Researcher: The target is a putative acyltransferase from Congregibacter: MFDDRCEDRCEDRCEDNGWSCQPFSALSGNDVYDMLQLRSAIFVVEQDCVYLDPDGMDSAGWHHAYRENGRLLAYQRCLPPGTPYEHESSIGRIIVDASQRGKQLGRDLVQRGIDFNLSTWPDSPILIGAQAQLQRFYESLGFTVCSEPYLEDGIKHIHMRHPASR

The starting minibinder is: NPSQELIAEAEEQLERFRDAFAEGKADFEEAGLTRKILAEMMERLAEEAEEADEEDAAALEELYEDDRSMRLAYIQFYGNNSQ

Modelled complex:
Amino acid sequence: MFDDRCEDRCEDRCEDNGWSCQPFSALSGNDVYDMLQLRSAIFVVEQDCVYLDPDGMDSAGWHHAYRENGRLLAYQRCLPPGTPYEHESSIGRIIVDASQRGKQLGRDLVQRGIDFNLSTWPDSPILIGAQAQLQRFYESLGFTVCSEPYLEDGIKHIHMRHPASR
Amino acid sequence: NPSQELIAEAEEQLERFRDAFAEGKADFEEAGLTRKILAEMMERLAEEAEEADEEDAAALEELYEDDRSMRLAYIQFYGNNSQ
């Protein structure tokens, strides 16, 4: 039976036009399977990159998803300050399904993630390890470069920071 | 040695892809076309690389890294239709 207290705080678990952002503990087994299946399909199989995608941080994360008719079409992982960055929140594992081409869903997804992090941890900036080739994309969303280039898995990366809301 | 003109053209296609991606335009077909053109150029450059000197080899290595990075970014944000 539905708890009346849940109705007063219907935000992290409610669908919002197909969008949800839930802590790991709130995900069903099927939700976890769906997200790991999508991440494995893109980051390991499609990108042809051998690495262990579940990196131990998922249990601390908020899993931001867009679904239509039960189908997971966009995903990202929002991490709180302290995981892994001591003072910054983070966003990663950004995926948009091919069926969503031409809809700018990737920009919308990341903007929604920024909004979530800043509202949830308003005193913390957002720090990401961005592929250097996407520098202009992240700059258009309010990030600025804050490191020299470095290599991760043979791909040039830069750290980029979005200011805190406060 | 690899053609300096072809290297410059490949670098131009990489820049066009970066701009298209950053603008977030609905014209993903143009971004996909740019990536296809770049892939063809990289294949031609790979054939020329066997004759490259050390300076040209370093430039080609950076192009290969950038091209790979772009392919990964494209797959991540636009998916792969190779099924």
């Amino acid at each position: 039976m539905f708890d009346d207290r849940c109705e007063d705080r219907c935000e992290d678990r409610c669908e919002d036009n197909g969008w949800s952002c839930q802590p790991f503990s709130a995900l069903s087994g099927n939700d976890v399977y769906d997200m790991l299946q999508l991440r494995s399909a893109i980051f390991v199989v499609e990108q042809d990159c051998v690495y262990l995608d579940p990196d131990g941080m998922d249990s601390a994360g908020w899993h931001h998803a867009y679904r239509e008719n039960g189908r997971l079409l966009a995903y990202q992982r929002c991490l709180p300050p302290g995981t892994p960055y001591e003072h910054e929140s983070s966003i990663g594992r950004i995926i948009v399904d091919a069926s969503q081409r031409g809809k700018q869903l990737g920009r919308d997804l990341v903007q929604r993630g920024i909004d979530f992090n800043l509202s949830t941890w308003p005193d913390s900036p957002i720090l990401i390890g961005a592929q250097a080739q996407l520098q202009r994309f992240y700059e258009s969303l309010g990030f600025t470069v804050c490191s020299e280039p470095y290599l991760e898995d043979g791909i040039k990366h830069i750290h980029m920071r979005h200011p805190a809301s406060r | 040695n690899p053609s300096q003109e072809l290297i410059a053209e490949a670098e131009e296609q990489l820049e066009r892809f970066r701009d298209a991606f950053a603008e977030g335009k609905a014209d993903f077909e143009e971004a996909g076309l740019t990536r296809k053109i770049l892939a063809e150029m990289m294949e031609r450059l790979a054939e020329e690389a066997e004759e490259a000197d050390e300076e040209d080899a370093a430039a080609l290595e950076e192009l290969y890294e950038d091209d790979r990075s772009m392919r990964l970014a494209y797959i991540q944000f636009y998916g792969n239709n190779s099924q």

Modeller: All structures and binding changes here come from computational predictions of the interface, not from measurements.

Researcher: Is the binder substitution F28->L an improvement or a regression?

Modeller: A predicted improvement, so it enters the parent sequence. F28, in the second helix, rests against target R101 and G102, while leucine makes no lasting contact. The contacts don't explain the gain.

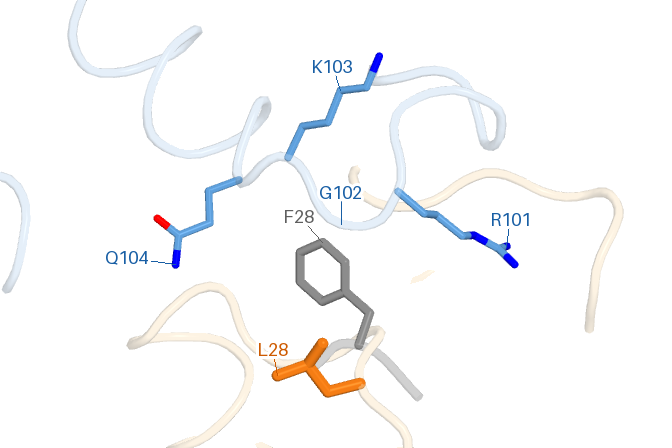
F28->L near target R101 through Q104, with the old side chain gray, the new one orange and target residues blue. These views use one predicted model apiece and draw its polar contacts as dashes; the text follows the consensus of the predictions, so the two can differ.

Researcher: How does binding shift, if at all, with D19->E + Y78->L?

Modeller: Sharply downward in the prediction, with no reliable placement on the target. In the parent sequence, D19 forms a salt bridge with target R136, while Y78 leans on target R101 and hydrogen-bonds to it through the backbone. The longer acid or the missing ring could be responsible.

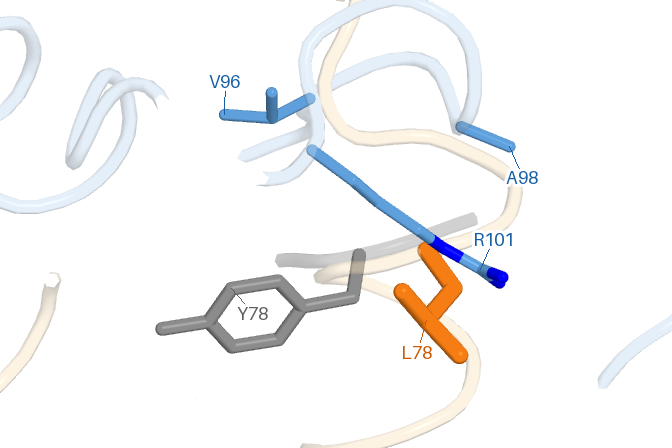
Y78->L overlaid on the earlier design's pose, with target V96, A98 and R101.

Researcher: Does N1->S + L33->V + E65->Q make the binder less effective?

Modeller: No, it is predicted to be more effective, and all three are kept. Positions 1 and 33 have no persistent target contact. E65, in the third helix, grazes target G154 and I155, and glutamine grazes only G154. Nothing there accounts for the benefit.

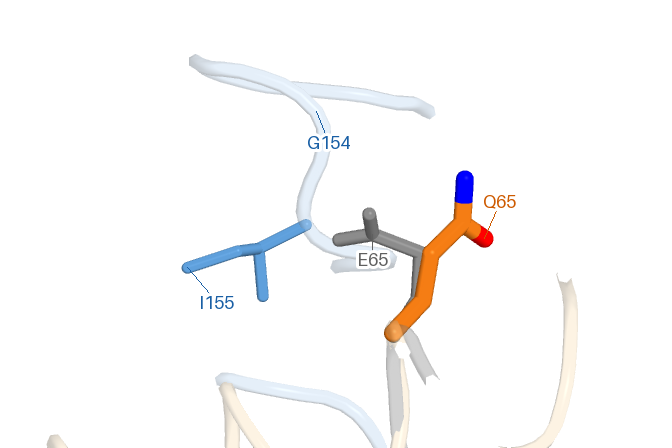
E65->Q beside target G154 and I155.

Researcher: Is D27->S + L72->A a step forward or back?

Modeller: A large predicted step back, leaving the binding position uncertain. Binder loop residue D27 lies against target R101 and hydrogen-bonds to the backbone of G102. L72 fits against target Q47 and I155, with a backbone hydrogen bond to Q47. Losing either the charge near arginine or the hydrophobic bulk might do it.

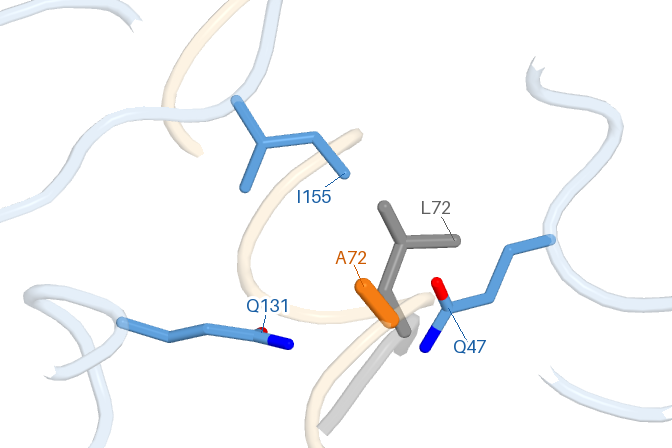
L72->A with target Q47, Q131 and I155.

Researcher: Which way does S82->A move binding?

Modeller: Downward, as modelled. Neither side chain holds onto the target from this spot in the binder's tail. Elsewhere, binder I75 gains contact with target Q47 and binder N80 with target R101, while binder A22 loses target F137. Any effect seems indirect.

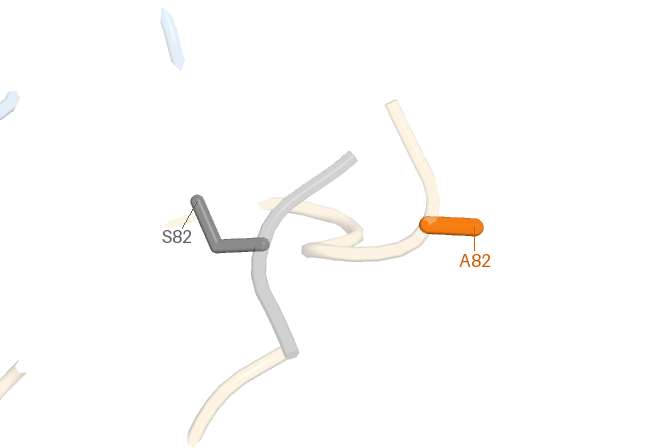
S82->A, with the old binder overlaid on the new pose and no target residue close enough to draw.

Researcher: Does D27->H + D66->E + S69->N weaken the binder?

Modeller: Yes, greatly in the prediction, which finds no dependable arrangement. Besides D27's contacts, this disturbs a polar patch on the third helix: D66 and S69 both touch target Q133, and they hydrogen-bond to Q133 and Q131 respectively. Longer side chains may fit poorly, though D27 could equally be the cause.

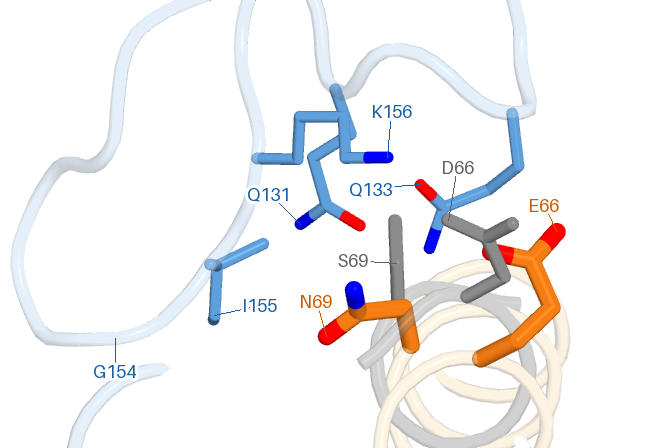
D66->E and S69->N with target Q131, Q133, G154, I155 and K156.

Researcher: Is A22->M an improvement or a regression?

Modeller: A predicted regression. A22, in the first helix, sits against target R136 and F137, and its backbone hydrogen-bonds to R107. Methionine keeps the side-chain contacts but loses that bond, perhaps because its bulk nudges the helix away.

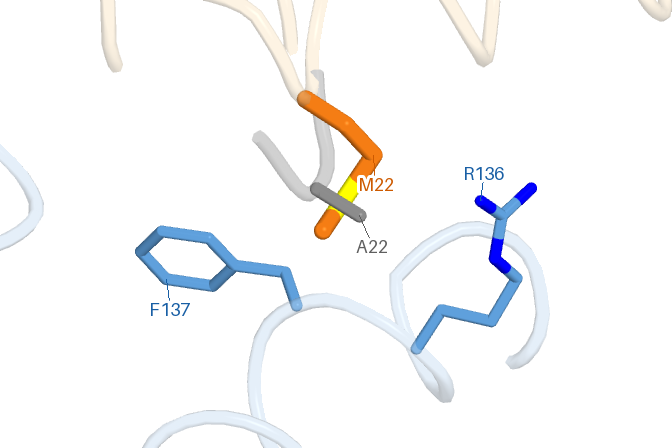
A22->M beside target R136 and F137.

Researcher: How does binding shift with R18->I + A22->M?

Modeller: Far downward, by the prediction. M22 again lacks the bond to target R107, although it now reaches L134. Binder R18 hydrogen-bonds to target Q133, whereas isoleucine only brushes Q133 and R136. The drop exceeds that of A22->M alone, suggesting that R18->I adds a cost in this setting.

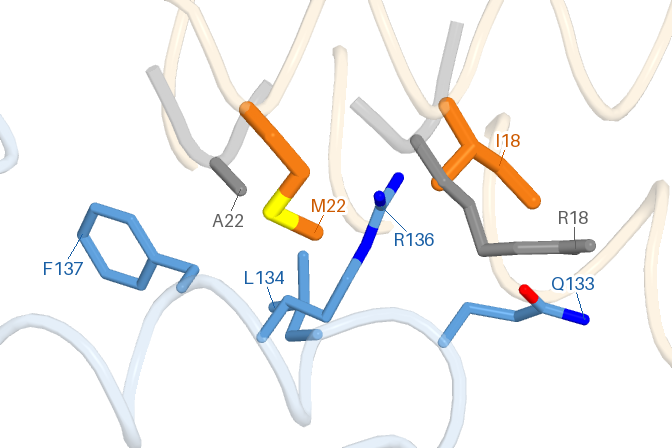
R18->I and A22->M with target Q133, L134, R136 and F137.

Researcher: Does E54->P + D67->M make binding less effective?

Modeller: No, more effective as computed, and this becomes the parent sequence. Both lie in the third helix without steady target contacts. Binder I75 picks up target Q47, while binder R18 fits less snugly against target Q133. Those small changes offer no clear explanation.

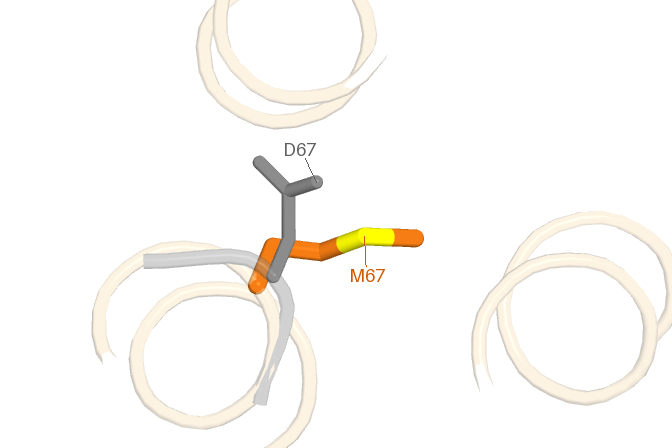
D67->M, with no target residue close enough to draw.

Researcher: Is D19->Y + I75->K better or worse than the parent sequence?

Modeller: Neither; it is predicted to be on par and isn't adopted. Tyrosine replaces the salt bridge to target R136 with a hydrogen bond and close contact. K75 stays against target E46 but leaves Q47, and binder L72 loses its bond to Q47. New contacts from binder Q76 to target I42 and binder F77 to target L134 may compensate.

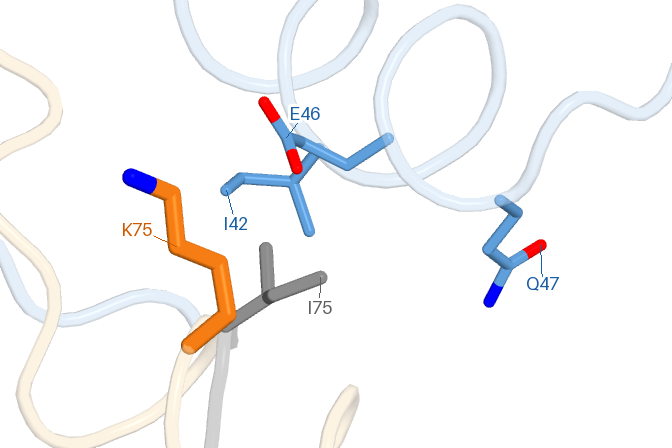
I75->K with target I42, E46 and Q47.

Researcher: Does binding shift with R18->I + K36->E?

Modeller: Not appreciably in the model, so the parent sequence stays. I18 touches target Q133 without arginine's hydrogen bond, and position 36 makes no lasting contact. Binder E15 and A22 lose their links to target R136 and F137, while binder A26, R71 and Y78 gain links to target G102, E46 and R101. R18 therefore seems dispensable in some settings.

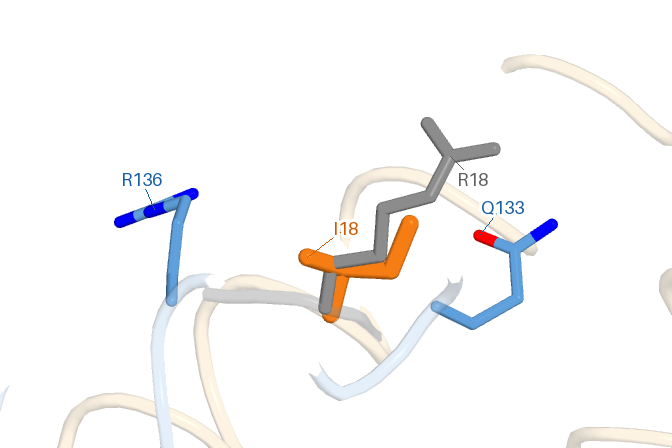
R18->I beside target Q133 and R136.

Researcher: Does D19->Y + E62->Q render the binder less effective?

Modeller: Yes, the prediction is weaker. Salt bridges from binder D19 to target R136 and binder E62 to target K156 both fade to glancing contacts. Since D19->Y was tolerated alongside I75->K, suspicion falls on E62->Q, but tyrosine also engages R136 less well here.

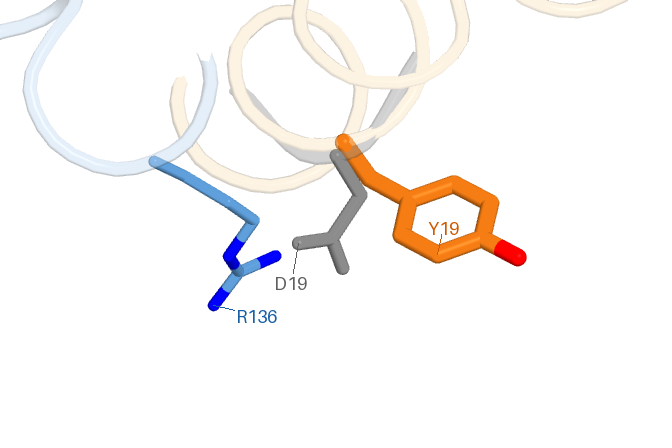
D19->Y beside target R136.

Researcher: Is L28->R + Q65->N a gain or a loss?

Modeller: A predicted gain, and both join the parent sequence. Arginine reaches target A98, where leucine had no stable contact, and binder E23 gains a backbone hydrogen bond to target Q104. N65 skims target G154 and I155 just as glutamine did. Arginine's reach is a plausible reason, but its share isn't isolated.

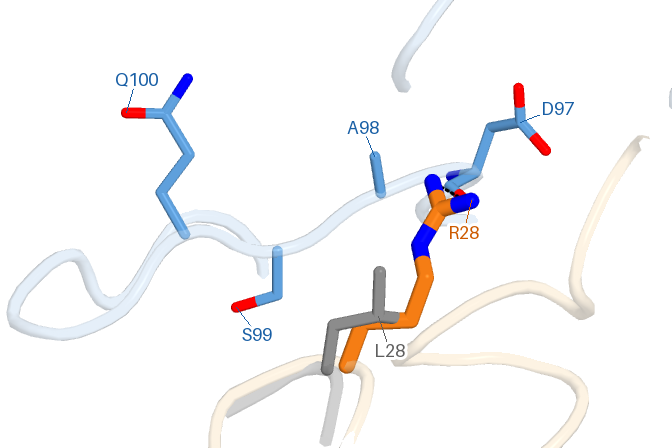
L28->R with target D97, A98, S99 and Q100.

Researcher: How does F21->M + I75->L shift binding?

Modeller: Steeply downward, as predicted. Binder F21 nestles against target L134 and F137, and methionine retains only L134. L75 keeps target E46 but trades Q47 for I42. Binder A22, E23 and L72 also lose their links to target F137, Q104 and Q47. Fresh contacts around the binder's tail apparently cannot make up for this, and either substitution could be responsible.

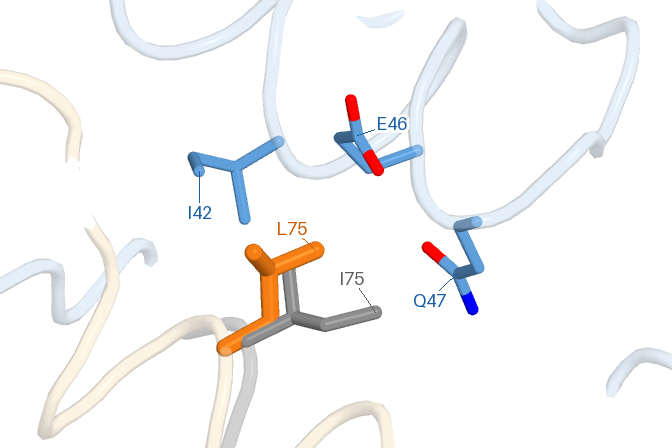
I75->L with target I42, E46 and Q47.

Researcher: Does R18->H + R28->L make the binder less effective?

Modeller: Yes, much less, according to the model. Histidine keeps the hydrogen bond to target Q133 and also touches R136, while leucine contacts target A98 and S99. However, binder A22 again loses target F137, and binder E23 loses target Q104. The first helix may be seated less well, but the local contacts hardly explain so large a drop.

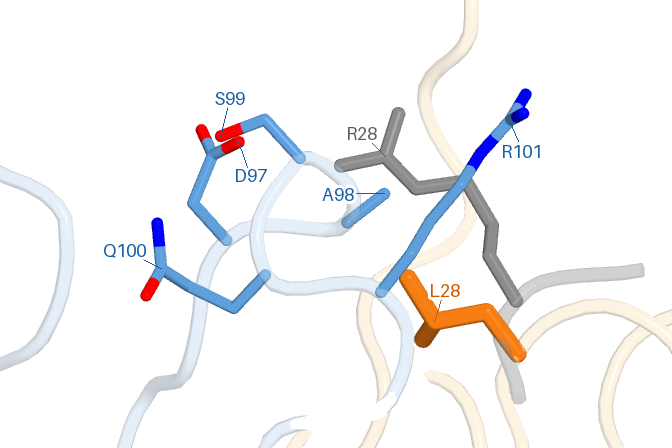
R28->L with target D97 through R101.

Researcher: Which design comes out best overall?

Modeller: The L28->R + Q65->N mutant, with a confidently modelled interface and far better predicted binding than the start. In total it carries N1->S + F28->R + L33->V + E54->P + E65->N + D67->M.

Its sequence is: SPSQELIAEAEEQLERFRDAFAEGKADREEAGVTRKILAEMMERLAEEAEEADPEDAAALEELYNDMRSMRLAYIQFYGNNSQ

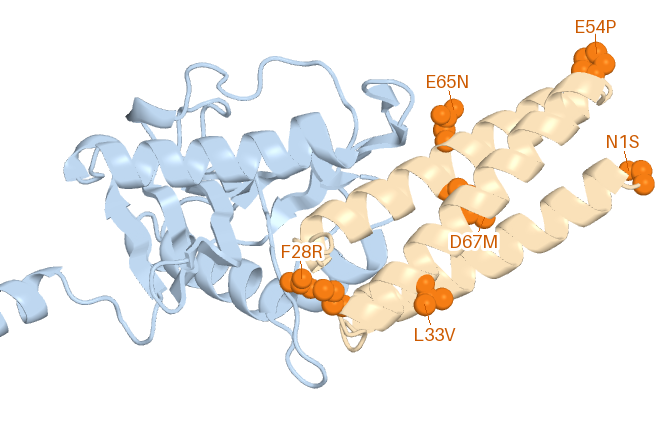
The final complex, with the target pale blue, the binder pale orange and side chains that differ from the start as orange spheres.

Researcher: What does this target want from a binder?

Modeller: The predictions favor keeping a hydrophobic core: binder F21, A73 and F77 against target L134, F137 and I94, with binder L72 and I75 beside target Q47. Binder Q76 hydrogen-bonds to the backbone of target I94 and V96. A73, Q76 and F77 were never substituted, so their importance is inferred from contacts alone. Position 22 appears to suit a small side chain, since methionine alone lowers predicted binding.

Around that core, the predictions favor acids at binder 19, 27 and 62, facing target R136, R101 and K156, though tyrosine at 19 can be tolerated. Short polar side chains at binder 66 and 69 meet target Q133 and Q131, binder R68 bonds to the backbone of target D153, and arginine at binder 28 reaches target A98.

The changes to avoid are bulk at 22 and combinations that shrink L72, replace F21 or Y78, lengthen 66 and 69, or remove D27's charge, although these were only tried with other substitutions. The predicted gains all come from changes at the edge of the interface or away from it, leaving the core residues in place.